Biochemist: How does a binder grip a site where small, greasy helical side chains lie beside acidic loops? The target is UPF0102 protein DK306_001561 from a Chloroflexota bacterium, and the binder is a 73-residue minibinder.

Target: MSDPRQGLGRAGETVAAQYLQDAGYTVLERNRRSEGGEIDIVARDTSGAIVFVEVRTRRGPGGAVSALESVDAAKQERLLSGAAAYLADHVDPSGADLPARIDVIAVATNRRGGLAVARHVRNAVEA

Starting binder: MESNPFFEFLLQMLLKRIFSEKFLKKLAKRIEKRMERIIRDAKGNPEAIERIQKYYKRLYKVLKKALRRARKQ

The two are predicted to dock like this:
Amino acid sequence: MSDPRQGLGRAGETVAAQYLQDAGYTVLERNRRSEGGEIDIVARDTSGAIVFVEVRTRRGPGGAVSALESVDAAKQERLLSGAAAYLADHVDPSGADLPARIDVIAVATNRRGGLAVARHVRNAVEA
Amino acid sequence: MESNPFFEFLLQMLLKRIFSEKFLKKLAKRIEKRMERIIRDAKGNPEAIERIQKYYKRLYKVLKKALRRARKQ
Repeated sequence: MSDPRQGLGRAGETVAAQYLQDAGYTVLERNRRSEGGEIDIVARDTSGAIVFVEVRTRRGPGGAVSALESVDAAKQERLLSGAAAYLADHVDPSGADLPARIDVIAVATNRRGGLAVARHVRNAVEA
Repeated sequence: MESNPFFEFLLQMLLKRIFSEKFLKKLAKRIEKRMERIIRDAKGNPEAIERIQKYYKRLYKVLKKALRRARKQ
């Protein structure tokens, strides 16, 4: 049974994942949870970089602007903890020089009432 | 260089951010497990093993600093 109160966030994540796939990214994981951390999407961009994605979904005409504001401190902590756990599990010092970054994707209601990606902010949260 | 950007991202987080002691202890276990696997997979290549050990030596130093900061919270 789905949880209707979580439906907007889940819909926003699905829209963001499709946007990334359409842009050539490979979506590696969704809704990754670890001790103290949560990451909405882990993806690899076309250059091979690992991208940790925070999806912010907002209804209404001001949503895209609001999503461009800084991620609050508590959310940054959870995102950074999740990224650290992922990196600890996947680091290979003898391997490729793959960069990692944290992006924010803002999903908002468009003029037709559907959800669409309004902004994709690269390197939105620095290490 | 010439550093591995993936690895450097992890180091910078540990240097710049505050994590709880509980989280850092669990992270240390993840790091140890990962290092053991990578060294095992590099068996027969001592140059690779030395490079791996050098990177993890840096990581453990930074992790110890992060743990000391967490304990002073």

Structural biologist: It has to cover nonpolar surface while accommodating nearby polar groups. These structures and binding effects are computed, so experiments might disagree. Each variant is compared with the template, the best design so far.

Biochemist: True or false: Phe23 to Tyr with Arg51 to Ala changes binding very little.

Structural biologist: False; predicted binding deteriorates. Tyr23, in the binder's second helix, hydrogen-bonds to the backbone of target Ser81 but leaves Ala84. Ala51 gives up a faint contact with target Pro93. Either could matter.

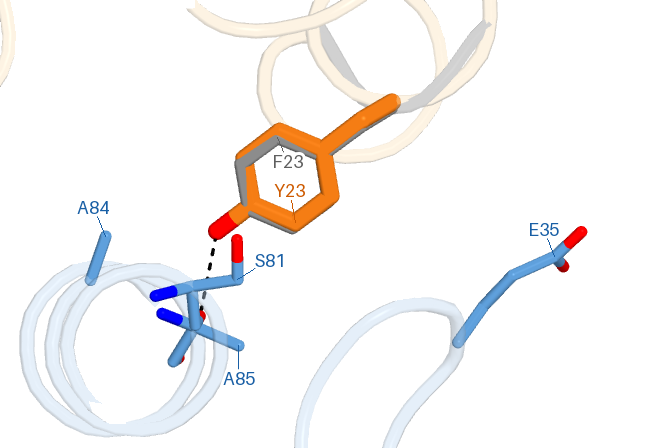
Phe23 to Tyr, with the old side chain gray, the new orange, and target Glu35, Ser81, Ala84 and Ala85 blue. The close-ups each come from a single predicted structure, whose polar contacts are dashed; the text follows the consensus of the predictions, so the two can differ.

Biochemist: What's the verdict on Phe6 to His with Tyr56 to Phe?

Structural biologist: No real predicted change. In the first helix, His6 keeps target Ile50 and Leu87, trading other packing for a hydrogen bond to Asp97, which may compensate. Phe56 lets go of target Pro93.

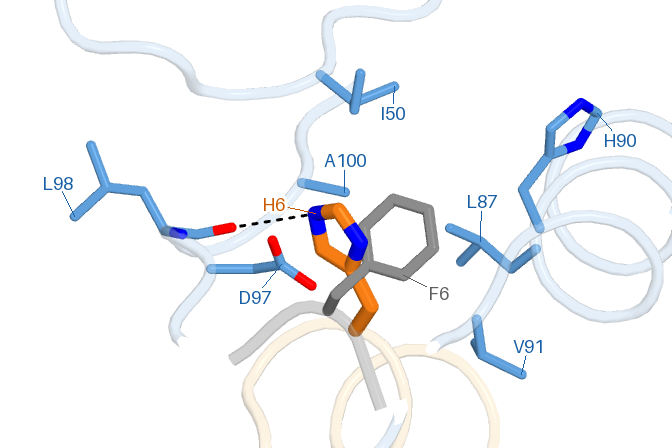
Phe6 to His near target Ile50, Leu87 and Asp97.

Biochemist: Would Leu15 to Glu with Asp41 to Arg bind less well?

Structural biologist: No, it is predicted to bind better, and becomes the template. Arg41 forms a salt bridge with target Asp92, where aspartate had no stable contact. Complementary charge plausibly helps, though Glu15, off the interface, may contribute.

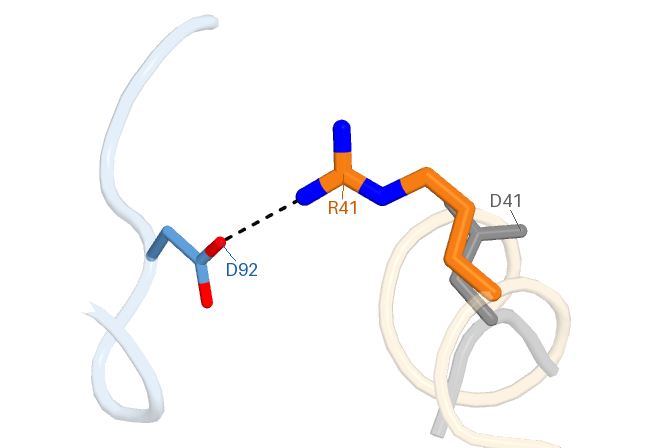
Asp41 to Arg beside target Asp92.

Biochemist: Would Arg51 to Lys with Tyr56 to Asp be worth keeping?

Structural biologist: No, modelled binding declines. In the third helix, Lys51 settles against target Pro93 while Asp56 loses it. Phe56 loses it without evident cost, so the trouble may be added negative charge near an acidic loop.

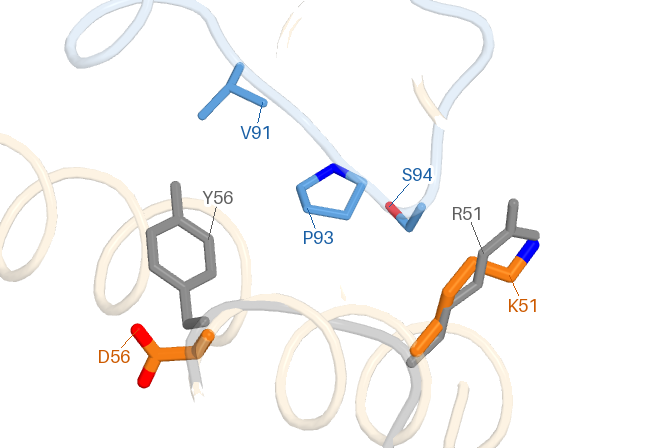
Arg51 to Lys and Tyr56 to Asp near target Pro93 and Ser94.

Biochemist: Tell me whether Phe6 to Ala with Phe7 to Tyr gains or loses affinity.

Structural biologist: Neither, by prediction. Ala6 only grazes target Leu87 and Val91, which the ring covered, while Tyr7 lies along target Val91, Asp92 and Pro93, perhaps offsetting that loss.

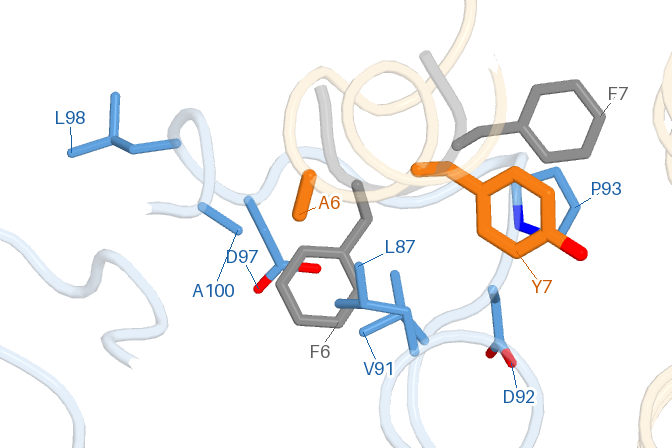
Phe6 to Ala and Phe7 to Tyr near target Leu87, Val91 and Pro93.

Biochemist: Does Arg30 to Glu with Ile31 to Met retain less affinity?

Structural biologist: Yes, far less is predicted, and the binder cannot be placed reliably. Arg30 pairs with target Asp89, which glutamate would probably repel. Ile31 only brushes target Ala88, but its replacement may also cost something.

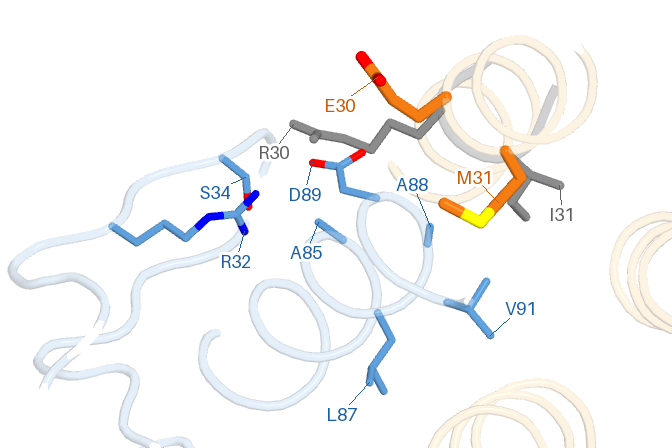
Arg30 to Glu and Ile31 to Met, overlaid on the template's pose, near target Arg32, Ala88 and Asp89.

Biochemist: True or false: Phe6 to Gln with Ile38 to Leu makes little difference.

Structural biologist: False; computed binding improves, and both mutations enter the template. Gln6 still meets target Ile50 and Leu87 and hydrogen-bonds to the Leu98 backbone, suggesting that an amide suits this partly polar spot. Leu38 touches target Asp92, as isoleucine does; their contributions aren't separated.

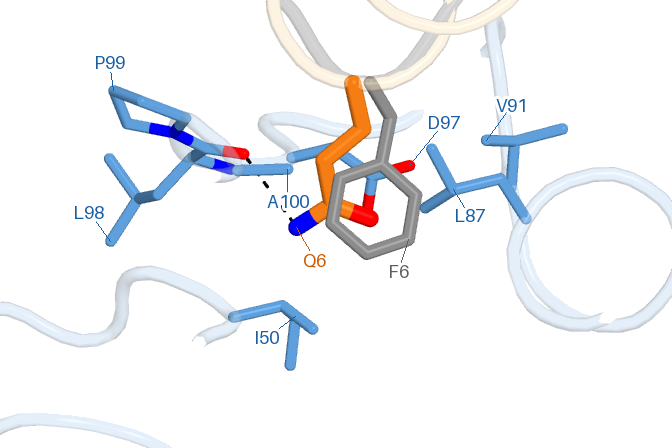
Phe6 to Gln among target Ile50, Leu87 and Leu98.

Biochemist: What's the verdict on Phe7 to Tyr with Ile31 to Tyr?

Structural biologist: Unfavorable: much weaker predicted binding. Tyr7 loses phenylalanine's close fit against target Val91 and Pro93, and Tyr31 makes only glancing contacts. Since Tyr7 is tolerated alongside Ala6, bulk at binder position 31, or the combination, may be responsible.

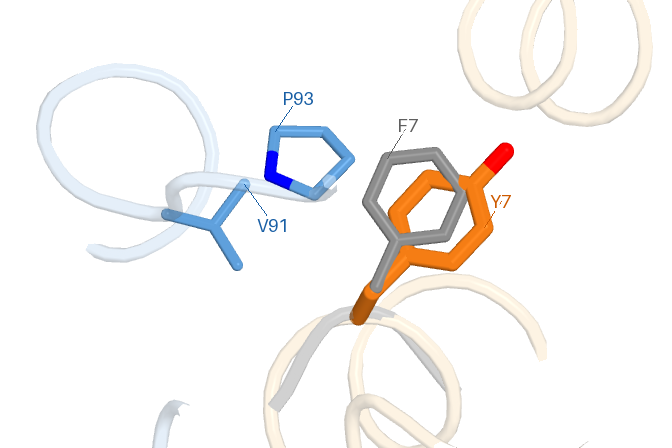
Phe7 to Tyr beside target Val91 and Pro93.

Biochemist: Would Asn4 to Tyr with Gln6 to Glu bind less well?

Structural biologist: Yes, in the model, although Glu6 gains a salt bridge to target Arg44. Binder position 4 switches its hydrogen bond from the target's Asp92 backbone to Ala100's. Partly burying a carboxylate may cost more than the bridge repays.

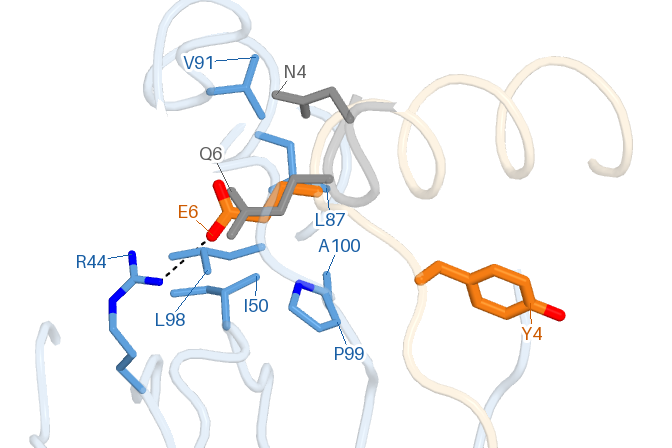
Gln6 to Glu and Asn4 to Tyr near target Arg44, Leu87 and Ala100.

Biochemist: Would Asn4 to Leu, Met13 to Leu and Tyr55 to Glu be worth adopting together?

Structural biologist: Yes, predicted binding improves, making this the template. Leu4 bonds backbone to backbone with target Ala100, and the binder's Gln6 and Phe7 backbones bond to target Asp97. Leu13 keeps target Ala83, Ala84 and Ala127 but drops Leu80; Glu55 stays against target Pro93. Tyr4 makes the Ala100 bond too, so that bond guarantees nothing.

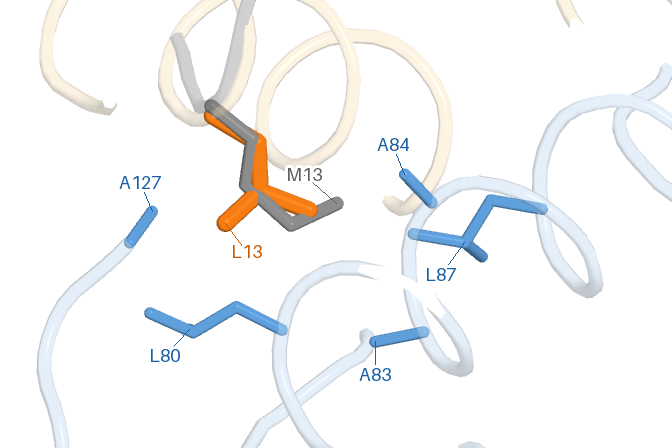
Met13 to Leu near target Leu80, Ala83, Ala84 and Ala127.

Biochemist: Does Ser3 to Ala with Arg34 to Tyr gain or lose affinity?

Structural biologist: It loses predicted affinity. Arg34 hydrogen-bonds to the target backbone at Asp89, His90 and Val91; tyrosine keeps only the His90 bond. Arginine's branched donor group probably fits this helix end better. Ala3 also loosens contact with target Pro99.

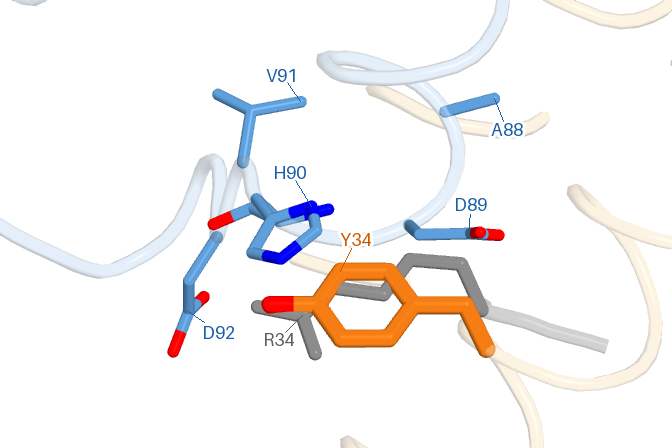
Arg34 to Tyr beside target Asp89, His90 and Val91.

Biochemist: Does Met1 to Val with Lys26 to His retain less affinity?

Structural biologist: No, about the same is expected. Val1 skims target Asn123 and His26 rests on target Glu35, much like the residues they replace.

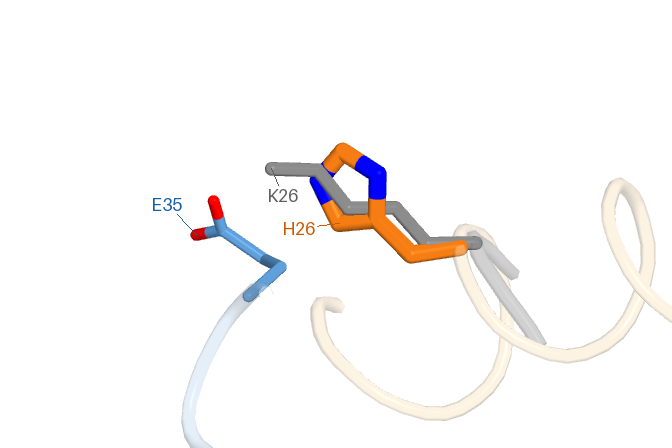
Lys26 to His beside target Glu35.

Biochemist: True or false: Met1 to Ser, Ser3 to Pro and Arg51 to Ile together change little.

Structural biologist: True, as modelled. Ser1 gains a hydrogen bond to target Asn123, Pro3 eases off target Pro99, and Ile51 keeps target Ser94 but loses Pro93. These changes may cancel, or simply be minor.

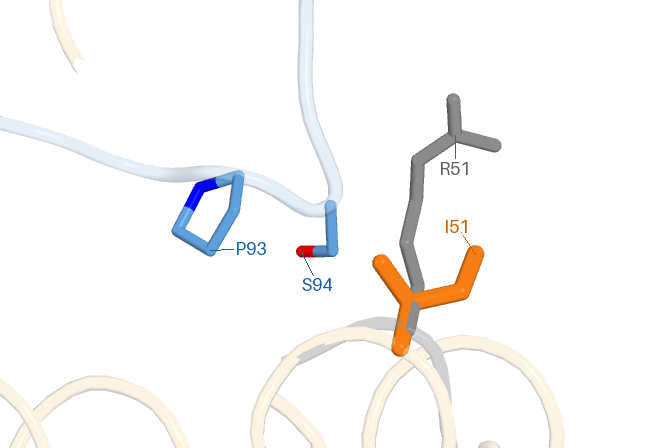
Arg51 to Ile beside target Pro93 and Ser94.

Biochemist: And the verdict on Leu10 to Lys with Phe19 to Gln?

Structural biologist: Far weaker predicted binding, with no dependable bound arrangement. Leu10 covers target Ala84, Leu87 and Ala88, where burying a charge is probably costly. Losing the Phe19 ring beside target Ser81 may add to that.

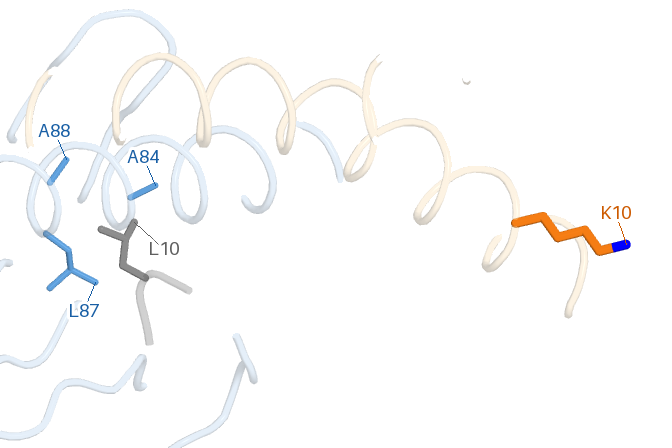
Leu10 to Lys, overlaid on the template's pose, near target Ala84, Leu87 and Ala88.

Biochemist: Would Ser3 to Val with Leu10 to Tyr bind less well?

Structural biologist: Yes, far less well by prediction, and the new contacts are too uncertain to read. Tyrosine may be too large for leucine's place against the target helix, though Val3 could share the blame.

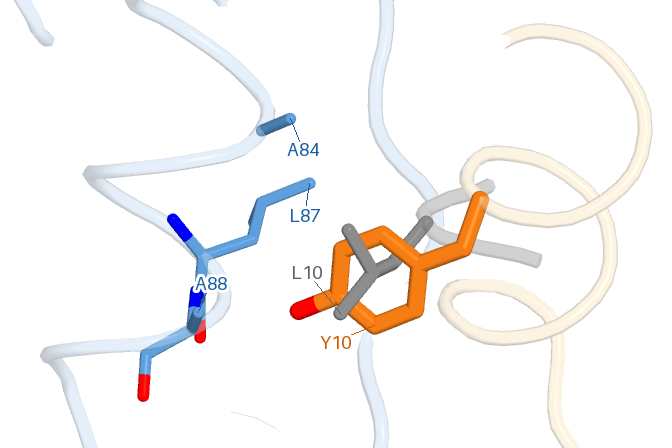
Leu10 to Tyr near target Ala84, Leu87 and Ala88.

Biochemist: Would Ser3 to Ala, Phe7 to Arg and Gln12 to Trp be worth keeping?

Structural biologist: No, computed binding declines. Arg7 gains a salt bridge with target Asp97, Trp12 spreads over target Val125 through Ala127, and Ala3 shifts to target Arg101. But binder Gln6, Phe9 and Leu10 lose target Ile50, Ala127 and Ala88 respectively, which may outweigh those additions.

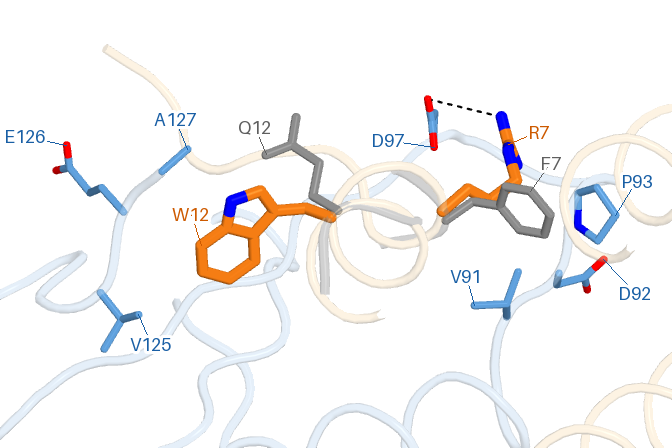
Phe7 to Arg and Gln12 to Trp near target Asp97, Val125 and Ala127.

Biochemist: Tell me whether Phe7 to Leu with Leu38 to Lys gains or loses affinity.

Structural biologist: It is predicted to lose affinity. Lys38 adds a salt bridge to target Asp92 and a hydrogen bond to Ser94. Leu7 keeps target Val91 and Pro93 but loses its backbone bond to Asp97. Binder Leu10 and Leu13 also shed some packing, a possible cause.

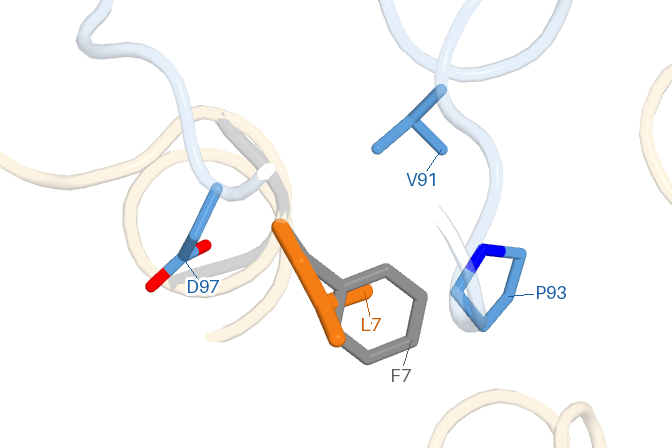
Phe7 to Leu near target Val91, Pro93 and Asp97.

Biochemist: Does Leu10 to Asn with Arg51 to Ser retain less affinity?

Structural biologist: Yes, far less in the model, which finds no trustworthy placement. Asparagine probably covers leucine's nonpolar patch poorly, and serine may not reach Arg51's partners, target Pro93 and Ser94.

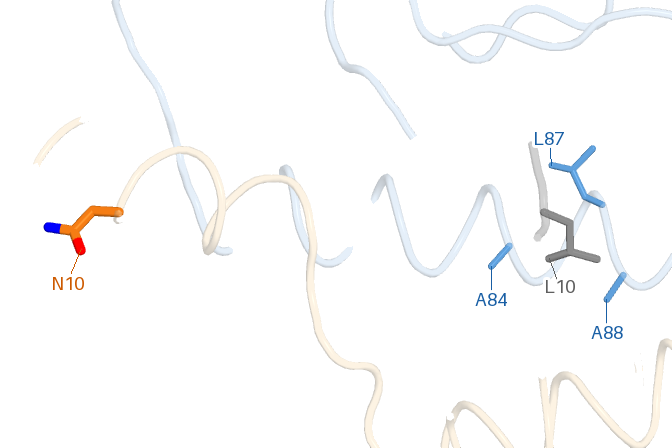
Leu10 to Asn, overlaid on the template's pose, near target Ala84, Leu87 and Ala88.

Biochemist: Which design comes out best?

Structural biologist: The one carrying Asn4 to Leu, Phe6 to Gln, Met13 to Leu, Leu15 to Glu, Ile38 to Leu, Asp41 to Arg and Tyr55 to Glu. Its predicted binding is far better than the starting binder's, with a confidently modelled interface.

Final binder: MESLPQFEFLLQLLEKRIFSEKFLKKLAKRIEKRMERLIRRAKGNPEAIERIQKEYKRLYKVLKKALRRARKQ

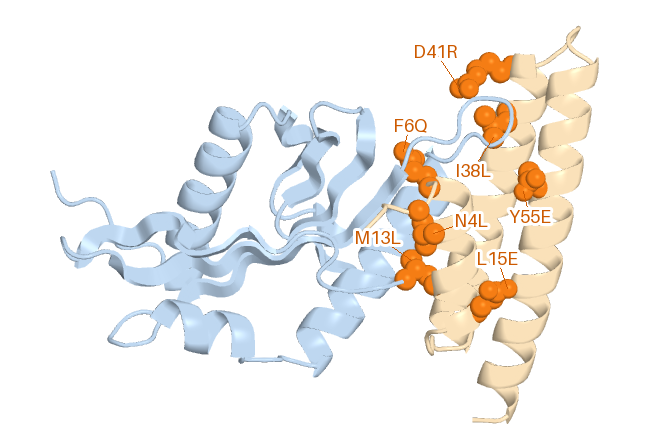
The final complex, with the target pale blue, the binder pale orange and the mutated side chains as orange spheres.

Biochemist: So what does this target want?

Structural biologist: The predictions favor nonpolar side chains at binder positions 9, 10, 13, 23 and 27, covering the target helix around Ala84 and Leu87. Leu10 looks especially sensitive: variants with charged, polar or bulky aromatic replacements all fare far worse, although each carries another mutation.

Around that core, they favor binder Arg30 facing target Asp89, Arg34 bonding to the target's helix end, phenylalanine at binder position 7, and an uncharged residue such as glutamine at 6. Binder Arg41 may help, though its salt bridge isn't among the final contacts. They argue against acidic residues at binder positions 6, 30 and 56, probably against enlarging 31, and against adding peripheral salt bridges at the expense of central packing.